# Mutations in an antibody Fv modelled against an ASCH domain-containing protein

The starting design, an antibody Fv, sat across a helix and neighbouring loops of an ASCH domain-containing protein from a Chloroflexota bacterium. All structures, and all judgements of whether binding rose, fell or held, were computed rather than measured.

Target: MTSVTEGSMEKLVLAITAEHADALLDGTRAADHRTSPPAHLPAKAYLAVVGTGTVVGECVLGERSGRTKAGWTLPVTKARRYKRPRPVADFGLQKIPRSFRYV

Starting design: VH: QVQLQQSGAELVKPGASVKLSCTPSGFSDDNYTIQWVKQRPEQGLEWIGRIWMTDGSTKYDPKFQGKATITADTSSNTAYLQLSSLTSEDTAVYYCASNVQESYEPRLRVYWGQGTTVTVSS VL: DIEMTQSPSSLGVSVGEKVTMSCKSSQNLSDGDPNLPLLAWYQQKPGQSPKLLIYWGSTRYSGVPDRFTGTGSGTDFTLTISSVKAEDLAVYYCQQSLTSVLTFGAGTKLELK

The two are predicted to dock like this:
């Protein structure tokens, strides 16, 4: 779950749809897009699927790489799908955050 | 050096079922999908569905629900496409393909099998 | 369900010509970033598996020559071959990956005059 580099970076739970999570995890989407991006990047992101209460995988969100009318582009690397979804409580939260939350 | 090896050609009768295999090699883990694509003679490409090798989760184009069943066997690291109640419309080449994310850069990697020809004839 | 419409269905060319072909989607393929639409181009030669040429609208896949260029955004996309070579004679398919059910266009066949 952690490497030496990842062990030093901040960690957050990222709210996401099931379709977007699948696409980030298999590489068909390059990035996460947010109007109000996390202040401390790069960060390890746990992908929490809205409406399920579960985290389905993880990735690294990189530094902002572009700005659009819709907000900021956050490149995604090191995506890994879990063999079993994990409850968001395993990450110290009682519910999936509105957008993201540092943990 | 990732490769997707598909099973050999099938000659089958109408009404039968057939099970095609796709065996990946050269991946470092199971964090990828296997997708199935149909191509009838002289026709275009039709996406059938995909399976996550990680957990067996599937998704199908609704046109193929009831016709196609996608499975995987983790012990043999092999994905399967089963086609039921075969008709002449099922005569096609069937490809498997894989999408996987590059670990250190936001880049897509895509691999294709060589295709399996299924011929349905009376 | 996202429809993908390619035109023309076939196109006759001479070696060395510039070629342009169109792909239109029934929905906007941008997912927050118009520079990274979820649109891919595949090349398929007779008897071969499809080969990925372009993904995310304009990103060349590894090993694809510079003569292949993907452009466009939103619902309108173009594949351009700046100077056609004999080995470029193939069928070209676009594909959307915005939704979990992927859709190919019907293809554009590139053939010699």

Numbering runs sequentially along each chain. Binder residues are labelled VH or VL, and unlabelled residues are the target's. CDR-H1 and CDR-H2 faced Asp22–Asp26 and the basic stretch Arg80–Lys83. CDR-H3 lay over Gly27, Thr28 and Val76–Ala79, while VL reached Glu19, Thr28–His33, Thr68 and Thr73. Each design was compared with its parent sequence, the best found up to that point.

## VH p.Asn99Ser + VL p.Leu36Ile

VH Asn99 in CDR-H3 rested against Thr28, and VL Leu36 in CDR-L1 grazed Ala30. The predicted effect was to reduce binding sharply, and the parent sequence was kept. The complex could not be modelled reliably, leaving the cause unknown.

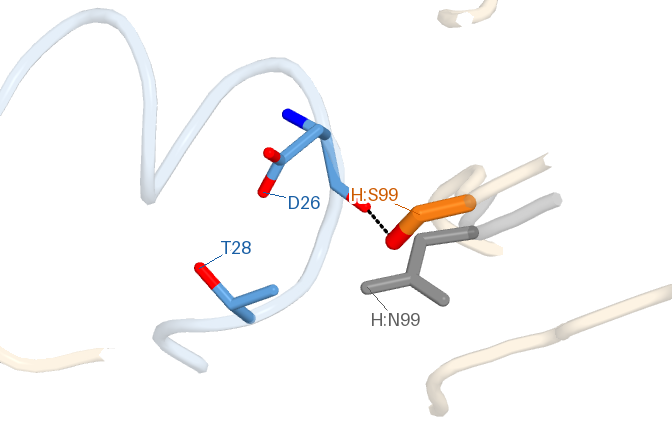
VH p.Asn99Ser near Asp26 and Thr28, with the old side chain gray, the new one orange and target residues blue. These views use one predicted model apiece and draw its polar contacts as dashes; only those that persist from model to model count as bonds in the text.

## VH p.Asp30Gln + VL p.Ser97Ala

VH Asp30 in CDR-H1 formed a salt bridge with Lys83, and VL Ser97 in CDR-L3 brushed Thr28. Predicted binding strength was far below that of the parent sequence, which was retained. No dependable placement emerged. Removing the charge opposite Lys83 may have mattered, as may losing the serine hydroxyl.

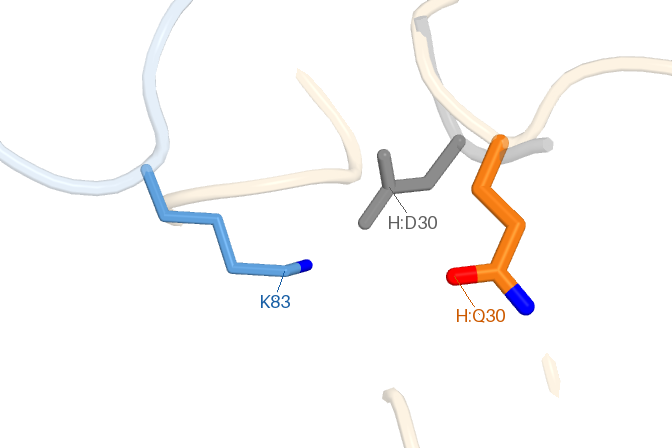
VH p.Asp30Gln near Lys83, with the variant laid onto the earlier design's pose.

## VH p.Leu108Ile + VL p.Leu98Ile

VH Leu108 in CDR-H3 lay against Gly27 and Thr28, while the backbone of VL Leu98 in CDR-L3 hydrogen-bonded to Arg29. The pair was neutral for predicted binding and was not adopted. VH Ile108 touched only Gly27, and VL Asp33 lost its packing against His33. VL Ile98 kept the backbone bond, which needs no particular side chain, and this probably helped preserve the fit.

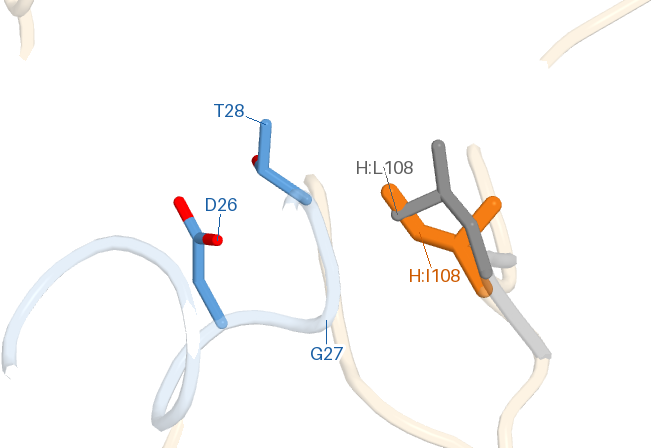
VH p.Leu108Ile beside Asp26, Gly27 and Thr28.

## VL p.Asp31Asn + VL p.Ser100His

VL Asp31 in CDR-L1 formed a salt bridge with Arg29 and a backbone hydrogen bond to His33. VL Ser100 in CDR-L3 bonded to Glu19 through both backbone and side chain. With these mutations, the modelled interaction was weakened, and the parent sequence stood. VL Asn31 traded its contacts for a hydrogen bond to His20, and VL His100 still touched Glu19 but lacked the side-chain bond. Either loss could have contributed.

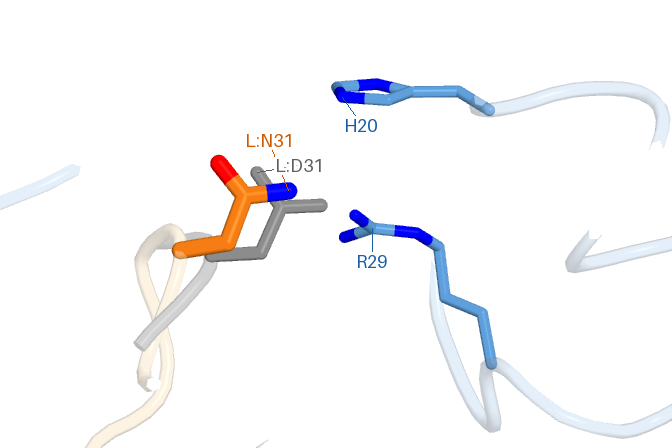
VL p.Asp31Asn with His20 and Arg29.

## VH p.Trp52Phe

VH Trp52 in CDR-H2 lay against Arg81 and the helix residues Asp22, Leu25 and Asp26. The mutation was predicted to improve binding, and this design became the parent sequence. VH Phe52 retained the same partners, while VH Gln101 lost contacts with Thr77 and Ala79, and VH Leu108 with Thr28. The smaller ring may have fitted more comfortably, but the contacts did not explain the gain.

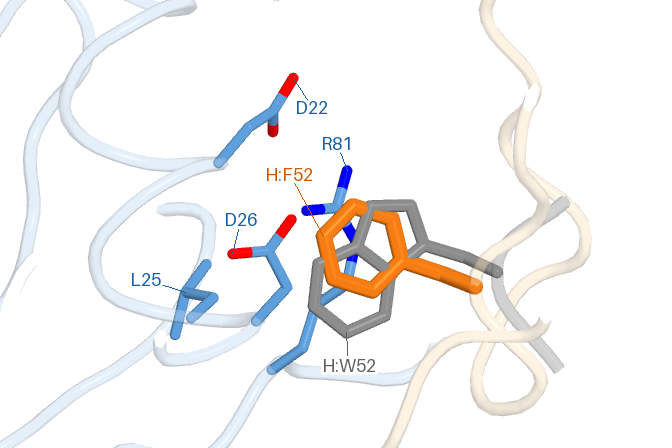
VH p.Trp52Phe among Asp22, Leu25, Asp26 and Arg81.

## VH p.Arg50Tyr

VH Arg50 in CDR-H2 formed a salt bridge with Asp22. Computed binding strength was lower than for the parent sequence, so the mutation was dropped. VH Tyr50 only skimmed Asp22 and Asp26. Contacts gained elsewhere, including a hydrogen bond from VH Ser57 to Arg81, apparently could not replace a positive charge facing this acidic helix.

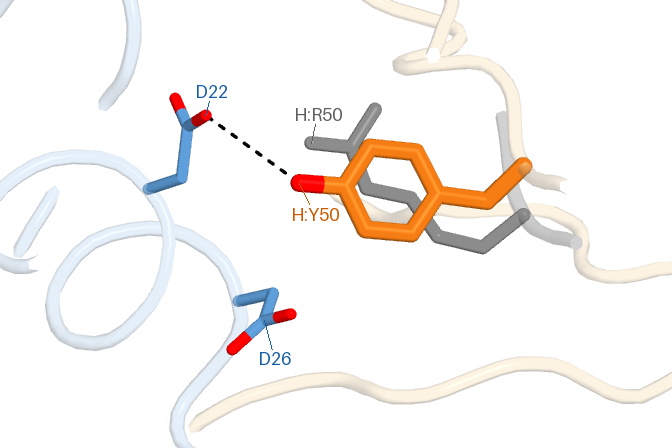
VH p.Arg50Tyr facing Asp22 and Asp26.

## VH p.Gln101Arg + VH p.Tyr104Glu

In CDR-H3, VH Gln101 touched Gly27 and hydrogen-bonded to the Val76 backbone, while VH Tyr104 leaned on Lys78. The pair was a gain for predicted binding and was carried forward. VH Arg101 bonded to the backbones of Arg29, Ala30 and Val76, and VH Glu104 formed a salt bridge with Lys78. VL Trp56 and VL Ser97 also gained bonds to the Gly27 and Thr28 backbones, respectively. Arginine's long, donor-rich side chain plausibly bridged two target loops while glutamate complemented the lysine, although their contributions were not separated.

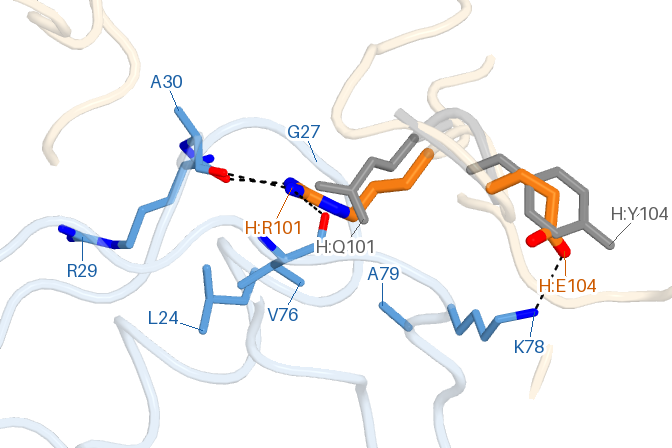
VH p.Gln101Arg + VH p.Tyr104Glu with Leu24, Gly27, Arg29, Ala30, Val76, Lys78 and Ala79.

## VH p.Asp30Gly + VL p.Ser97Asp

VH Asp30 paired with Lys83, and VL Ser97 now lay against Thr28 and bonded to its backbone. Once both were replaced, the predicted interaction was severely undermined, and the parent sequence remained. No trustworthy arrangement was obtained. Glycine could not supply the salt bridge, and aspartate may have been poorly accommodated beside Thr28.

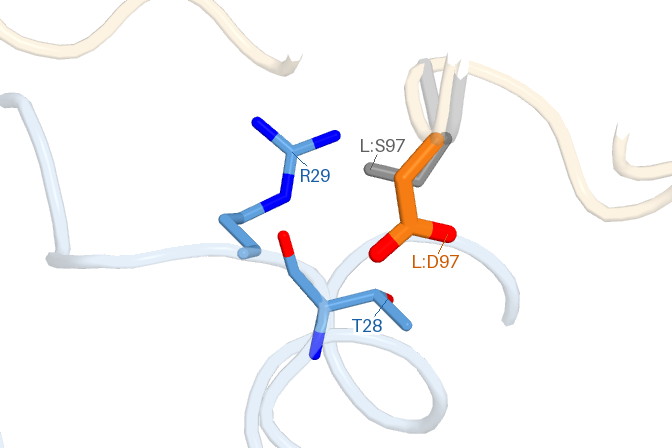
VL p.Ser97Asp near Thr28 and Arg29, with the variant laid onto the earlier design's pose.

## VH p.Asp30Phe + VH p.Arg101Lys

VH Asp30 engaged Lys83, and VH Arg101 bonded to the backbones of Arg29, Ala30 and Val76. These mutations greatly reduced computed binding and were discarded. VH Phe30 found no consistent partner, and VH Lys101 bonded only to Val76, suggesting that an amine could not reproduce the guanidinium network. A salt bridge between VH Asp29 and Arg80 also disappeared, as did the backbone bond between VH Ser103 and Lys78.

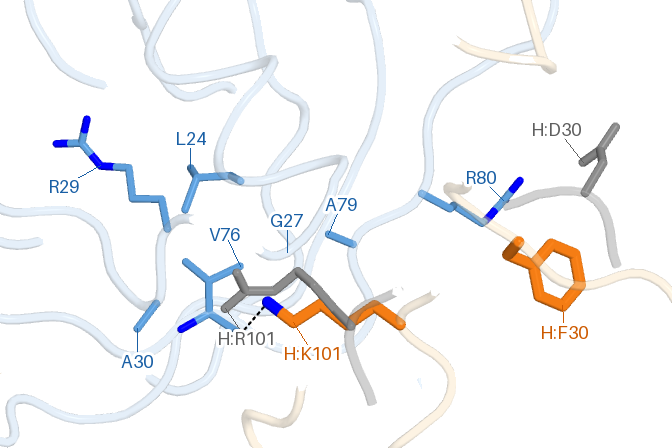
VH p.Asp30Phe + VH p.Arg101Lys with Leu24, Gly27, Arg29, Ala30, Val76, Ala79 and Arg80.

## VH p.Asp55Asn

VH Asp55 in CDR-H2 touched Arg81 and Lys83, forming a salt bridge with the former. Expected binding strength fell below that of the parent sequence, which was kept. VH Asn55 touched only Lys83, and the bridge from VH Asp29 to Arg80 was also lost. Because asparagine closely matches aspartate in size, the missing charge was the likely cause.

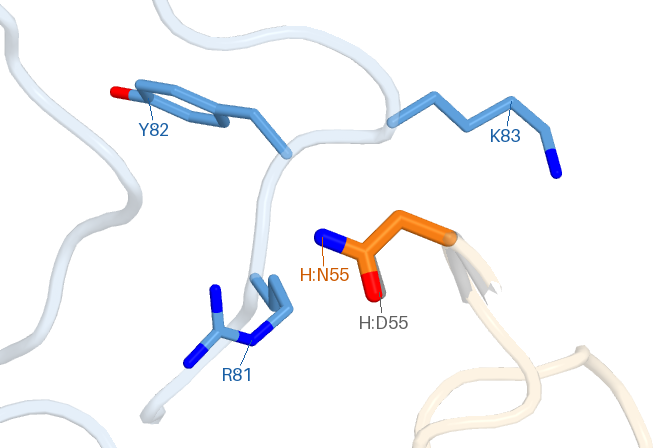
VH p.Asp55Asn beside Arg81, Tyr82 and Lys83.

## VH p.Ser103Ile + VL p.Gly32Phe

VH Ser103 in CDR-H3 and VL Gly32 in CDR-L1 hydrogen-bonded through their backbones to Lys78 and Thr68, respectively. The pair was a loss for predicted binding and was set aside. Both bonds survived, and VL Phe32 added contact with Arg29. However, VH Glu104 lost its bridge to Lys78 and VH Arg101 its packing against Val76, suggesting that CDR-H3 had been disturbed.

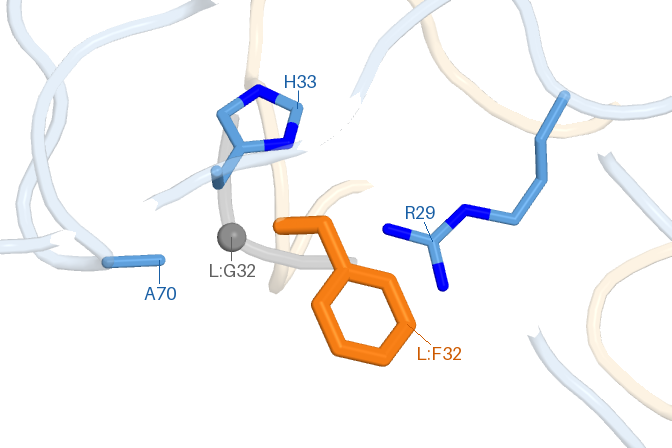
VL p.Gly32Phe near Arg29, His33 and Ala70.

## VH p.Thr54Tyr

VH Thr54 in CDR-H2 sat against Arg81 and Lys83. With tyrosine in its place, the predicted interaction was much weaker, and the parent sequence was retained. The binder could not be positioned with confidence, possibly because the ring was too large for this site.

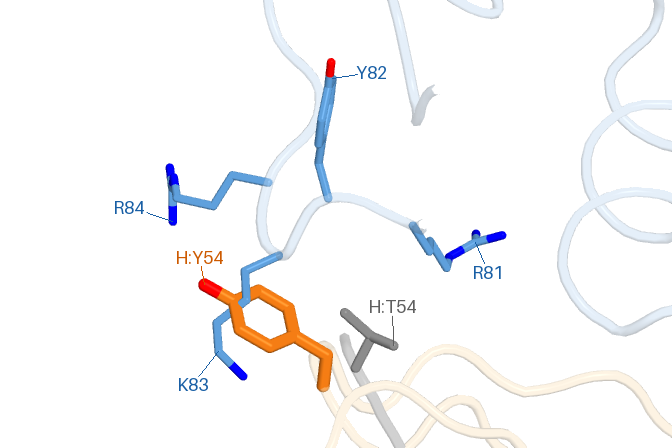
VH p.Thr54Tyr near Arg81, Tyr82, Lys83 and Arg84, with the variant laid onto the earlier design's pose.

## VH p.Glu104Ala + VL p.Leu36Ile

VH Glu104 formed a salt bridge with Lys78, and VL Leu36 rested on Ala30. The computed effect was to reduce binding, and neither mutation was kept. VH Ala104 merely brushed Thr77, whereas VL Ile36 still contacted Ala30. The lost bridge was the simplest explanation, but the isoleucine could not be ruled out, having appeared in an earlier weakened design.

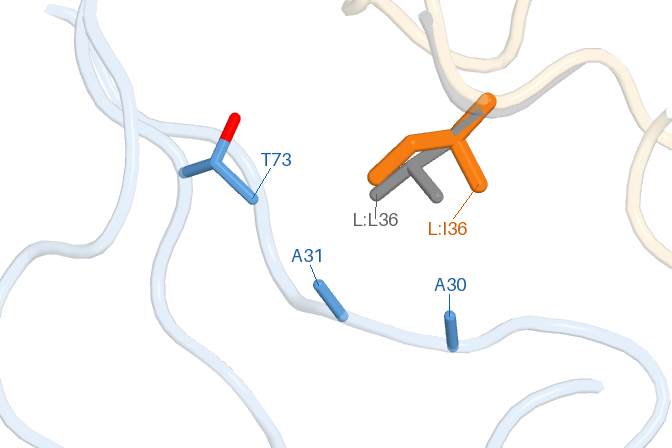
VL p.Leu36Ile near Ala30, Ala31 and Thr73.

## VL p.Asp33Leu + VL p.Ser100Glu

VL Asp33 in CDR-L1 touched Thr68 and hydrogen-bonded to Thr73 on a target strand. VL Ser100 lay against Glu19 and bonded to it through its backbone. Predicted binding strength dropped far below that of the parent sequence, which stayed in place. The model gave no reliable complex. Leucine's side chain could not bond to Thr73, and the new glutamate may have repelled Glu19.

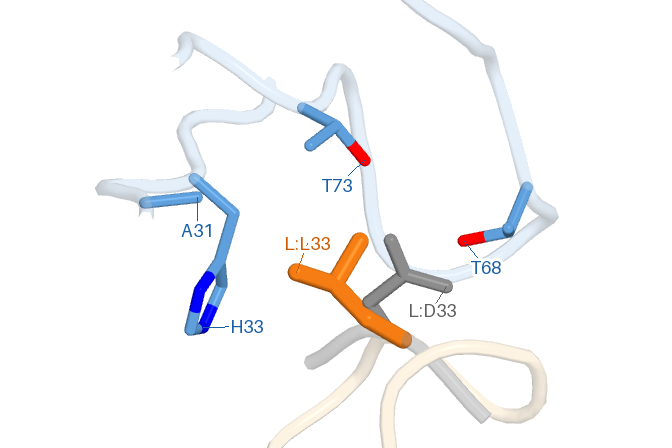
VL p.Asp33Leu near Ala31, His33, Thr68 and Thr73, with the variant laid onto the earlier design's pose.

## VH p.Ser103Tyr + VL p.Gly32Lys

VH Ser103 and VL Gly32 contacted Lys78 and Thr68, respectively, through backbone hydrogen bonds alone. The pair was a gain for predicted binding and was adopted. Both bonds persisted, while VH Tyr103 added packing against Lys78 and VL Lys32 against His33. Unlike the isoleucine and phenylalanine pair, these residues left the VH Glu104 salt bridge intact. They probably helped by adding contact while sparing that interaction, though neither was tested alone.

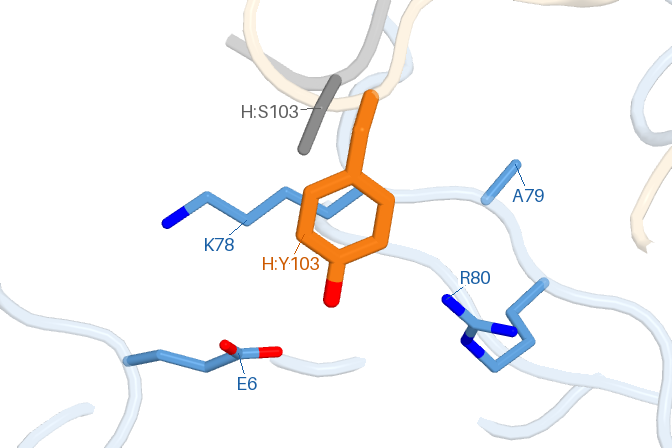
VH p.Ser103Tyr with Glu6, Lys78, Ala79 and Arg80.

## Final design and target preferences

The best design carried VH p.Trp52Phe + VH p.Gln101Arg + VH p.Ser103Tyr + VH p.Tyr104Glu + VL p.Gly32Lys. It was predicted to bind far better than the starting design, with a confidently modelled interface.

Final design: VH: QVQLQQSGAELVKPGASVKLSCTPSGFSDDNYTIQWVKQRPEQGLEWIGRIFMTDGSTKYDPKFQGKATITADTSSNTAYLQLSSLTSEDTAVYYCASNVREYEEPRLRVYWGQGTTVTVSS VL: DIEMTQSPSSLGVSVGEKVTMSCKSSQNLSDKDPNLPLLAWYQQKPGQSPKLLIYWGSTRYSGVPDRFTGTGSGTDFTLTISSVKAEDLAVYYCQQSLTSVLTFGAGTKLELK

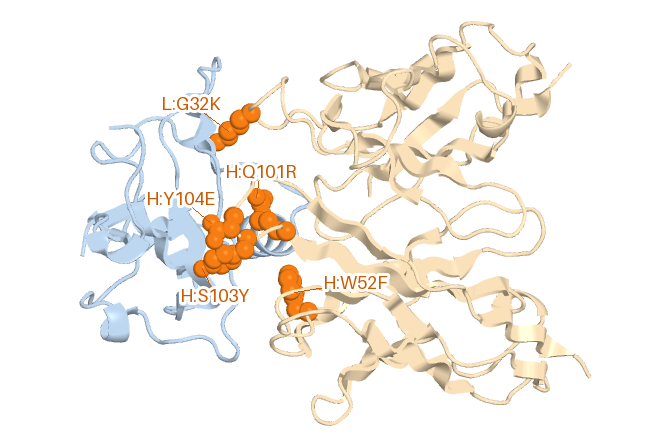
The final complex, with the target pale blue, the binder pale orange and side chains differing from the start as orange spheres.

The predictions favored matching the target's charges. Acidic residues at VH 29, 30, 55 and 104 met Arg80, Lys83, Arg81 and Lys78, respectively, while VL Asp31 met Arg29 and VH Arg50 met Asp22. The clearest evidence came from the single mutations at VH 50 and 55. All replacements of VH Asp30 fared very poorly, but always alongside another mutation.

Favored designs also had phenylalanine at VH 52 against the helix, a compact residue at VH 54, and arginine at VH 101 bonding to the backbones of Leu24, Arg29, Ala30 and Val76. Tyrosine at VH 103 with lysine at VL 32 added packing, and small polar residues at VL 33, 97 and 100 accompanied every improvement.

The predictions argued against removing salt-bridge charges or placing a large ring at VH 54. Less certainly, because the mutations were paired, they disfavored lysine at VH 101, leucine at VL 33 and acidic side chains at VL 97 or 100.